The binder covers a patch of a bacterial YCII-related domain-containing protein where strands meet neighbouring helices and loops. The strands offer an aromatic ring, small hydrophobic side chains and backbone groups available for hydrogen bonding, while the helices add a mix of charged and nonpolar residues. The binder is a nanobody (VHH), numbered sequentially along its chain rather than by an antibody scheme. All structures and outcomes here are computed predictions about the interface, not measurements.

Target sequence: MYVAIFFQDLPGTAARRQAVVSEHRKYMEARSSQVLAAGATFTDDGKAVKGGSYVISVASMEEARAFVDNDPFTKAGLRAFVTIQPWIKAVFDGQFNIPTDDSPLYASSVA

Starting binder sequence: QVQLVESGGGLVQPGGSLRLSCAASRSISGAASVGWYRQAPGKERESVASHVTGLSPYYADSVKGRFTISRDNAKNTVYLQMNSLKPEDTAVYYCTTFSSEEGELSWGQGTQVTVSS

Predicted structure:
Amino acid sequence: MYVAIFFQDLPGTAARRQAVVSEHRKYMEARSSQVLAAGATFTDDGKAVKGGSYVISVASMEEARAFVDNDPFTKAGLRAFVTIQPWIKAVFDGQFNIPTDDSPLYASSVA
Amino acid sequence: QVQLVESGGGLVQPGGSLRLSCAASRSISGAASVGWYRQAPGKERESVASHVTGLSPYYADSVKGRFTISRDNAKNTVYLQMNSLKPEDTAVYYCTTFSSEEGELSWGQGTQVTVSS
């Protein structure tokens, strides 16, 4: 299953982030086969990292939480807010998985 | 806007324990995270513990294994249990909450903890 993850980080943590960025890169590289997308988000002026977002492939929500918990950025106490939610790949890298207007992806979310 | 009031500070001997409390003016069940910072005289303010909803608690290396953050949503209160206290734990302790809507920390006024033989 895919899971979308969004972070906001604590203000004033640039030095702490820099101290662990190599460990974070290695963590993400080692798990690259399950990372569909990952990126940093910035303040509107582009001068500071505000947080980030990931889309990952995991077997369960428990695995998604563990992926976030074991991230060196999380272990360094950078996170102020996180959302972790199931995600459906409707469009990715310009590729549509919604071929028609009656696609199941438009159905009501409650099963 | 949330108002935070810390209590439970005081003078304690090395090896002792204190439990800090933080009363919030609004429900903390919807807060994105809660946390504790401290500032010793002449030092920069540092994070000692935090709990982001949905994640495991974070602890600074200097307090890991000795301090425990918790919250009681029914009492609208955040706690810091401090065990095996050391003189270097002497500081003003501040409670925080993070609002994802505002993207900002809210801060309490602080409570003094003094660990002295």

At the start, the binder's CDR1 lies against target A80 and F81. CDR2 reaches from that strand to the helical residues around target D69 and A76, and CDR3 covers target Q8, L10, P11, A80 and F81. Each design is made from, and compared with, the parent sequence, meaning the best one so far. Substitutions and positions always refer to the binder.

## Design 1: position 33

With S to V at position 33, in CDR1, binding is expected to decrease sharply relative to the parent sequence. Binder S33 rests against target A80 and hydrogen bonds to its backbone. The variant cannot be placed on the target with confidence, so its contacts are unknown. Valine removes the hydroxyl and branches close to the main chain, a shape that may fit poorly against the target strand.

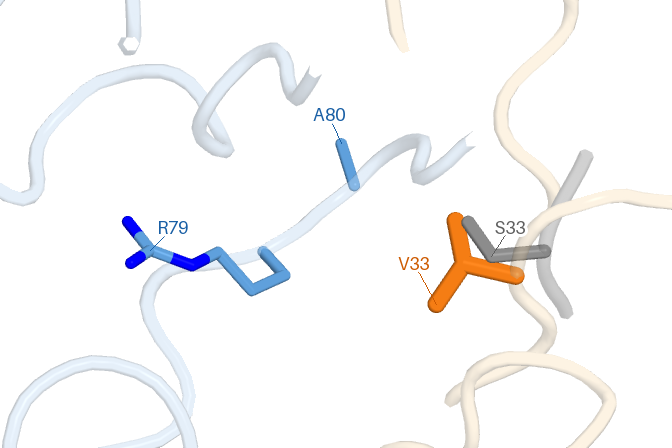
S to V at position 33 beside target R79 and A80, with the old side chain in gray, the new one in orange and target residues in blue. The close-ups each come from a single predicted structure, whose polar contacts are dashed; a bond that most other predictions lack is treated as absent in the text.

## Design 2: positions 33 and 52

For S to Y at position 33 with V to I at position 52, the predicted affinity is improved. Binder Y33 gives up the hydrogen bond to target A80 but still lies against that residue, and its ring reaches target L10. In CDR2, I52 keeps valine's contacts with target R79 and A80 and loses F81. Elsewhere, binder L55 trades target V82 for D69, and binder A32 leaves target F81.

The larger side chains may bury more nonpolar surface, though neither can be credited separately. The hydrogen bond at position 33 appears dispensable in this setting. Both substitutions enter the parent sequence.

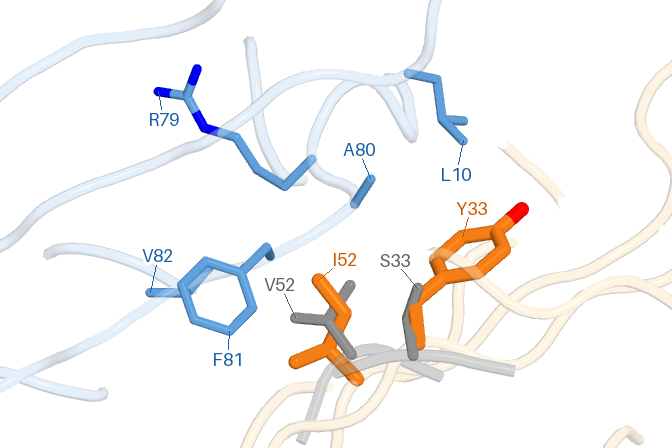
S to Y at position 33 and V to I at position 52, with target L10, R79, A80, F81 and V82.

## Design 3: position 100

Between the parent sequence and a variant with S to G at position 100, the better predicted binder is the parent, by a wide margin. Binder S100, in CDR3, touches target F81 and hydrogen bonds through its backbone to target Q8. The variant has no reliable placement. Glycine could in principle make the same bond, but it has no side chain to offer F81 and may leave the loop too flexible.

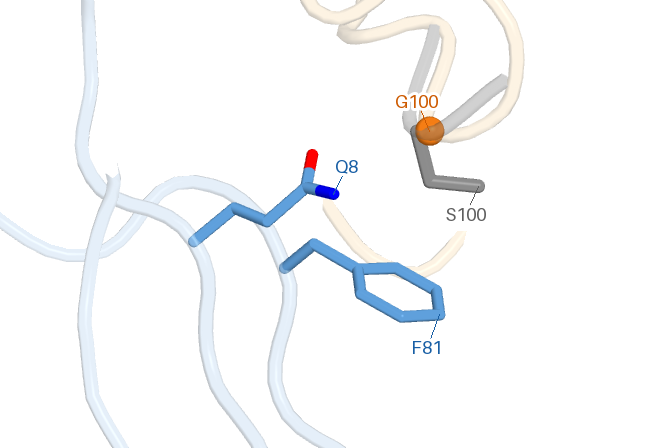
S to G at position 100, with target Q8 and F81.

## Design 4: positions 31 and 98

If you make A to S at position 31 and F to I at position 98, predicted binding goes down steeply. In the parent, A31 of CDR1 only grazes target V82, whereas F98 of CDR3 sits against target Q8, A80 and F81. No dependable complex emerges for the variant. Replacing a broad ring with a smaller, branched side chain is the more obvious suspect, but the pair does not isolate it.

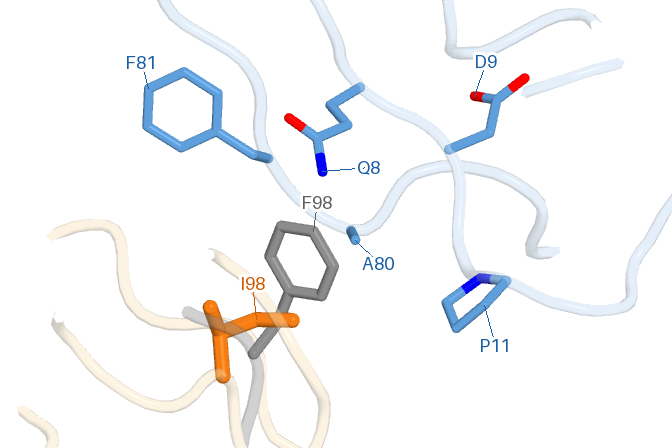
F to I at position 98, with target Q8, D9, P11, A80 and F81.

## Design 5: position 98

With F to L introduced at position 98, the modelled affinity falls a long way. The phenylalanine contacts with target Q8, A80 and F81 have no trustworthy counterpart, because the variant's docking is uncertain. This substitution stands alone, and it suggests that hydrophobicity is not enough here. The site seems to need the size or flat face of an aromatic ring.

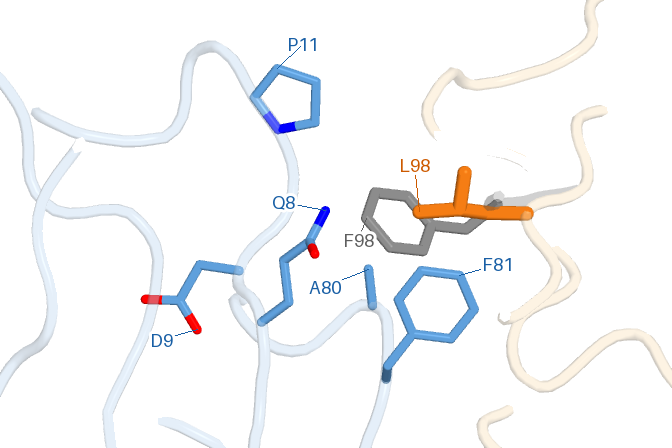
F to L at position 98, with target Q8, D9, P11, A80 and F81.

## Design 6: positions 54 and 98

G to W at position 54, together with F to Y at position 98, is predicted to weaken binding greatly. Binder G54, in CDR2, just brushes target R65, while W54 lies against target R65, V82 and I84. Binder Y98 retains the contacts with target Q8, A80 and F81 and adds a hydrogen bond to Q8.

These added contacts do not explain the loss. Replacing glycine might strain CDR2, or the tyrosine hydroxyl might be awkward to accommodate, and this design cannot distinguish the two.

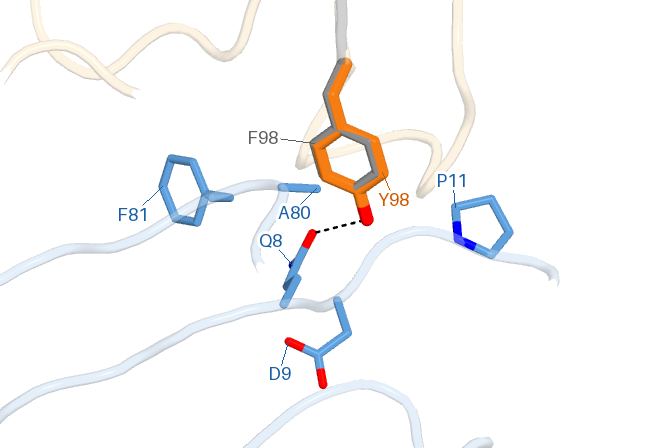
F to Y at position 98, with target Q8, D9, P11, A80 and F81.

## Design 7: position 100

Once S to D at position 100 is in place, binding is expected to drop far below that of the parent sequence. Serine's contacts with target Q8 and F81 give way to an unresolved binding mode. Aspartate would bring a charge next to the F81 ring, where shedding water could be costly. Together with the glycine result, this suggests a preference for a small, neutral side chain such as serine.

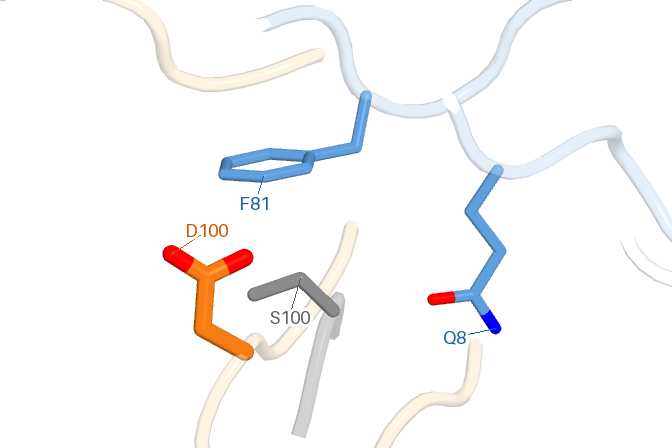
S to D at position 100, with target Q8 and F81.

## Design 8: positions 33 and 56

Y to S at position 33 with S to T at position 56 gives an improved predicted affinity. The restored binder S33 loses tyrosine's reach to target L10, stays against A80 and forms a backbone-to-backbone hydrogen bond with it. In CDR2, T56 keeps the hydrogen bonds that serine makes to target D69, through both backbone and side chain.

Nearby, binder A31 gains contact with target F81 and a backbone-to-backbone bond with V82, and binder I52 now touches target V82. A small residue at position 33 may let CDR1 pair more closely with the target strand, while threonine may steady CDR2. Their shares cannot be separated. Both are carried forward, along with I52.

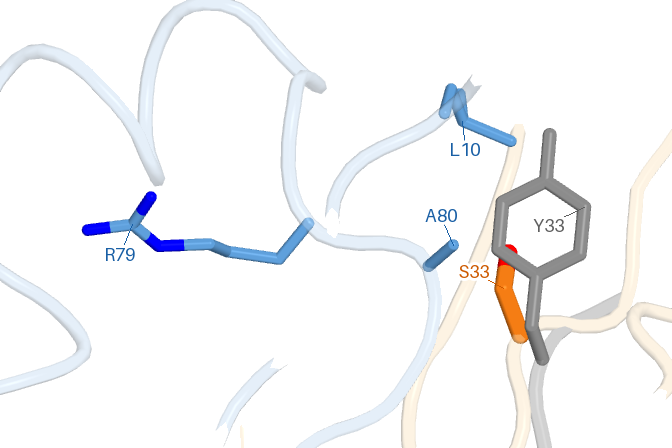
Y to S at position 33, with target L10, R79 and A80.

## Design 9: position 98

Of the parent sequence and a variant with F to W at position 98, the variant is predicted to be the better binder. Binder W98 keeps the contacts with target Q8, A80 and F81, extends to the loop residues L10 and P11, and hydrogen bonds to Q8. Binder I52 loses its contact with target A80.

The indole offers a wider flat surface and an NH donor, which plausibly suits a largely nonpolar site with a glutamine at its edge. Y98 also bonds to target Q8 in design 6, so the wider coverage may be what sets tryptophan apart. W98 joins the parent sequence.

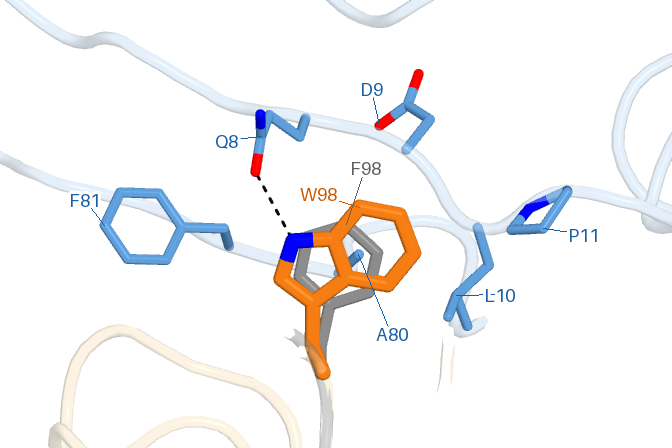
F to W at position 98, with target Q8, D9, L10, P11, A80 and F81.

## Design 10: positions 53 and 102

If you make T to S at position 53 and E to D at position 102, predicted binding stays about where it is. Neither position, in CDR2 and CDR3 respectively, holds a stable contact with the target before or after. Both substitutions shorten a side chain while keeping its chemistry, which probably leaves the interface undisturbed. The parent sequence is kept.

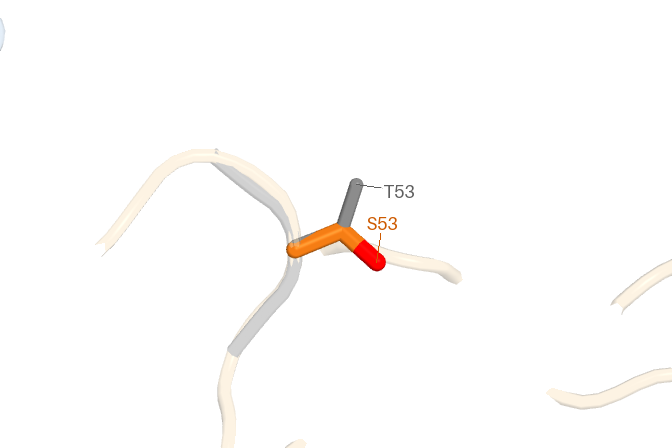
T to S at position 53, with no target residue near enough to draw.

## Design 11: positions 52 and 56

With I to Y at position 52 and T to R at position 56, the computed affinity falls heavily. In the parent, I52 fits against target R79, F81 and V82, and T56 hydrogen bonds to target D69. The variant finds no convincing orientation. Arginine might seem a natural partner for aspartate, but its long side chain cannot easily reproduce a short hydroxyl bond. Tyrosine may also crowd the strand, so either could be responsible.

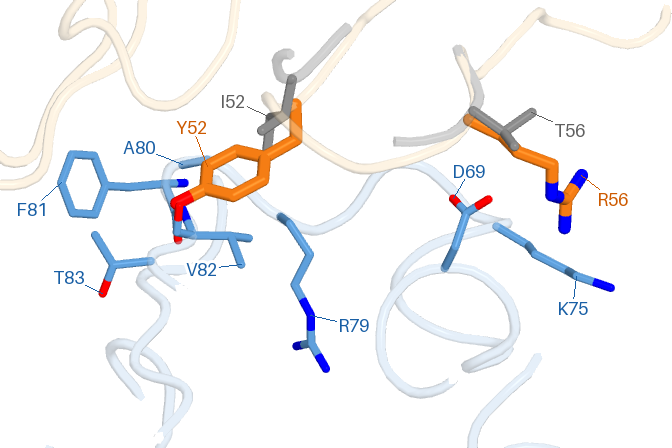
I to Y at position 52 and T to R at position 56, laid onto the parent's pose, with target D69, K75 and R79 to T83.

## Design 12: position 102

E to D at position 102 has essentially no predicted effect on binding. Neither acidic side chain makes a lasting contact with the target. This agrees with design 10 and suggests that its level result does not conceal opposing effects. The parent sequence retains E102.

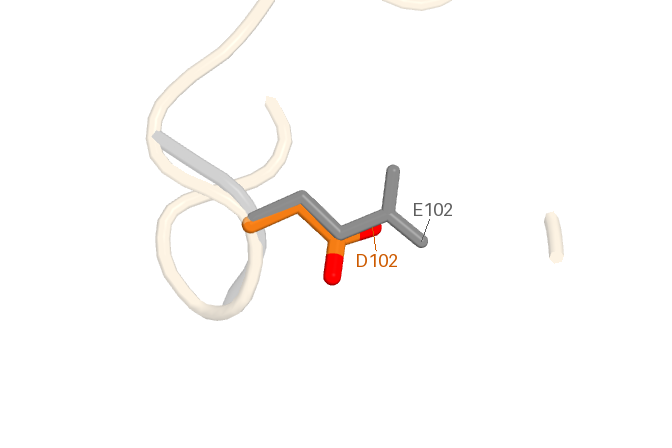
E to D at position 102, with no target residue within drawing range.

## Design 13: positions 31 and 58

With A to E at position 31 and Y to K at position 58, binding is expected to decrease markedly relative to the parent sequence. Binder A31 touches target F81 and pairs with the backbone of V82, while Y58 of CDR2 covers target A76 and G77. The variant's position on the target is uncertain. Each substitution puts a long, charged side chain at an uncharged contact, and either could plausibly disrupt it.

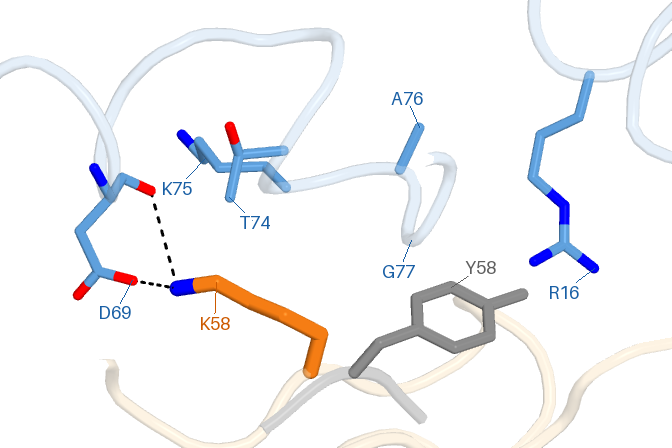
Y to K at position 58, with target R16, D69 and T74 to G77.

## Design 14: positions 56 and 98

For T to S at position 56 with W to L at position 98, the predicted affinity is severely compromised. Binder T56 bonds to target D69, and W98 spans target Q8, L10, P11, A80 and F81, but the variant yields no credible complex. Serine supports the D69 bonds in earlier parents, whereas leucine at position 98 is damaging by itself in design 5. Losing the ring is therefore the likelier cause.

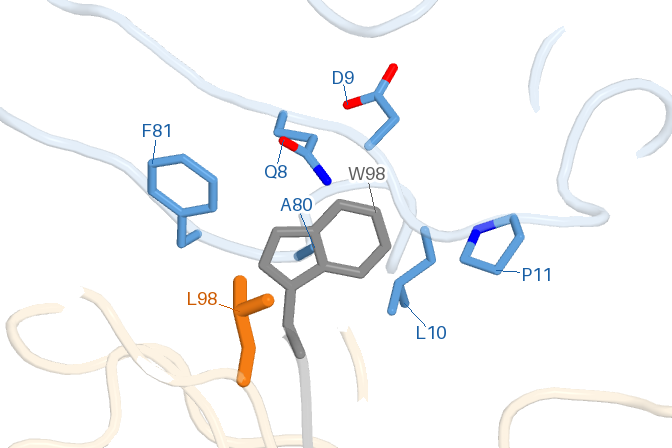
W to L at position 98, with target Q8 to P11, A80 and F81.

## Design 15: positions 55 and 100

Comparing the parent sequence with a variant carrying L to I at position 55 and S to A at position 100, the prediction strongly favors the parent. In CDR2, L55 lies against target V68 and D69, and I55 keeps V68 but exchanges D69 for V82. Position 100, which in this parent only touches target F81, still does so as alanine.

Such modest contact changes do not account for so large a loss. Altered branching at position 55 or the missing hydroxyl at position 100 could affect loop shape, but neither is isolated.

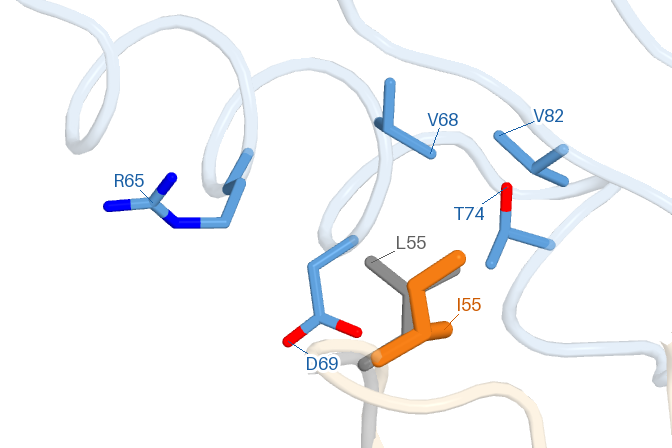
L to I at position 55, with target R65, V68, D69, T74 and V82.

## Design 16: position 50

If you make S to E at position 50, predicted binding goes down drastically. Binder S50, in CDR2, makes only glancing contact with target G77, and the variant cannot be docked reliably. A light contact need not mean spare room. Glutamate may be too long for this space, or may bury a charge without a partner.

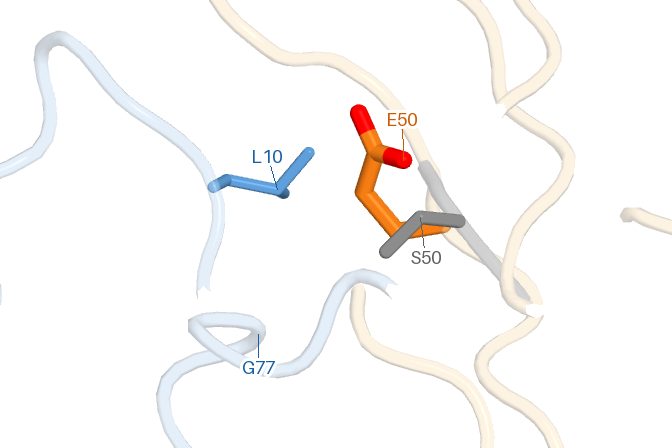
S to E at position 50, laid onto the parent's pose, with target L10 and G77.

## Design 17: positions 52 and 55

With I to V at position 52 and L to H at position 55, the modelled affinity falls sharply. The parent's I52 meets target R79, F81 and V82, and its L55 meets target V68 and D69. The variant's contacts cannot be assigned with confidence. Valine at position 52 is compatible with the starting complex, so suspicion leans toward the more polar histidine against target V68, although both may contribute.

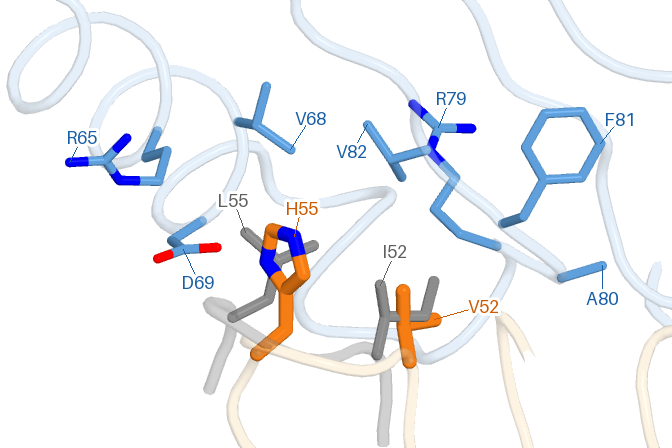
I to V at position 52 and L to H at position 55, with target R65, V68, D69 and R79 to V82.

## Design 18: position 58

Y to K at position 58 is predicted to weaken binding substantially. The tyrosine lies over target A76 and G77, and with lysine no well-defined complex is obtained. These small target residues probably suit a flat ring better than a flexible, charged chain, and the nearby target R16 and K75 could add repulsion. This substitution is enough to explain a large loss in design 13, leaving the effect of E at position 31 unknown.

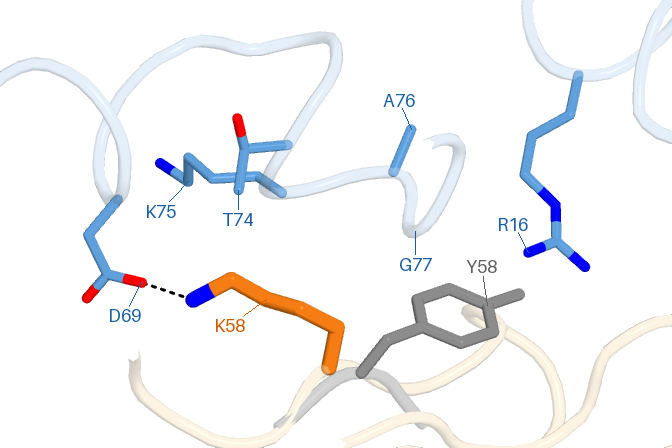
Y to K at position 58, with target R16, D69 and T74 to G77.

## What this target wants

The best design overall is design 9, which differs from the start by V to I at position 52, S to T at position 56 and F to W at position 98. It is predicted to bind far better than the starting sequence, although its modelled interface is only moderately confident.

Final binder sequence: QVQLVESGGGLVQPGGSLRLSCAASRSISGAASVGWYRQAPGKERESVASHITGLTPYYADSVKGRFTISRDNAKNTVYLQMNSLKPEDTAVYYCTTWSSEEGELSWGQGTQVTVSS

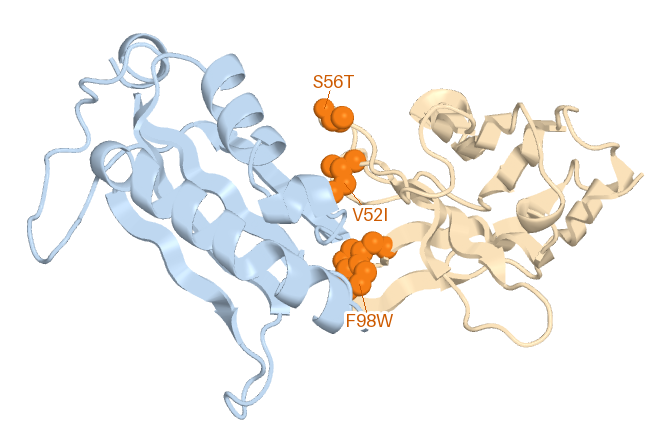
The whole final complex, with the target in pale blue, the binder in pale orange and the side chains that differ from the start as orange spheres.

The predictions favor a binder centred on the target strand from A80 to V82. The clearest preference is for a large aromatic at position 98, where tryptophan bridges that strand and target L10 and P11 while bonding to Q8. Small residues in CDR1, A31 and S33, accompany backbone pairing with target V82 and A80, though tyrosine at position 33 is also tolerated. In CDR3, serine is the preferred residue tested at position 100, beside target F81, and L105 covers target L10.

In CDR2, the favored arrangement has aliphatic I52 against the strand, L55 against target V68, a short hydroxyl side chain at position 56 for target D69, and a ring at position 58 over target A76 and G77. The evidence at positions 52, 55 and 56 comes only from paired substitutions. Positions 53 and 102 accept the conservative changes tested, without predicted gain.

Taken singly, the changes the predictions argue against are leucine at position 98, valine at 33, glycine at 100, and the charged residues E at 50, K at 58 and D at 100. Added bulk at positions 52, 54 and 56 beyond that of the final design also calls for caution, though those losses are not isolated. Overall, the predictions favor neutral, closely fitting side chains that preserve backbone pairing with the target strand.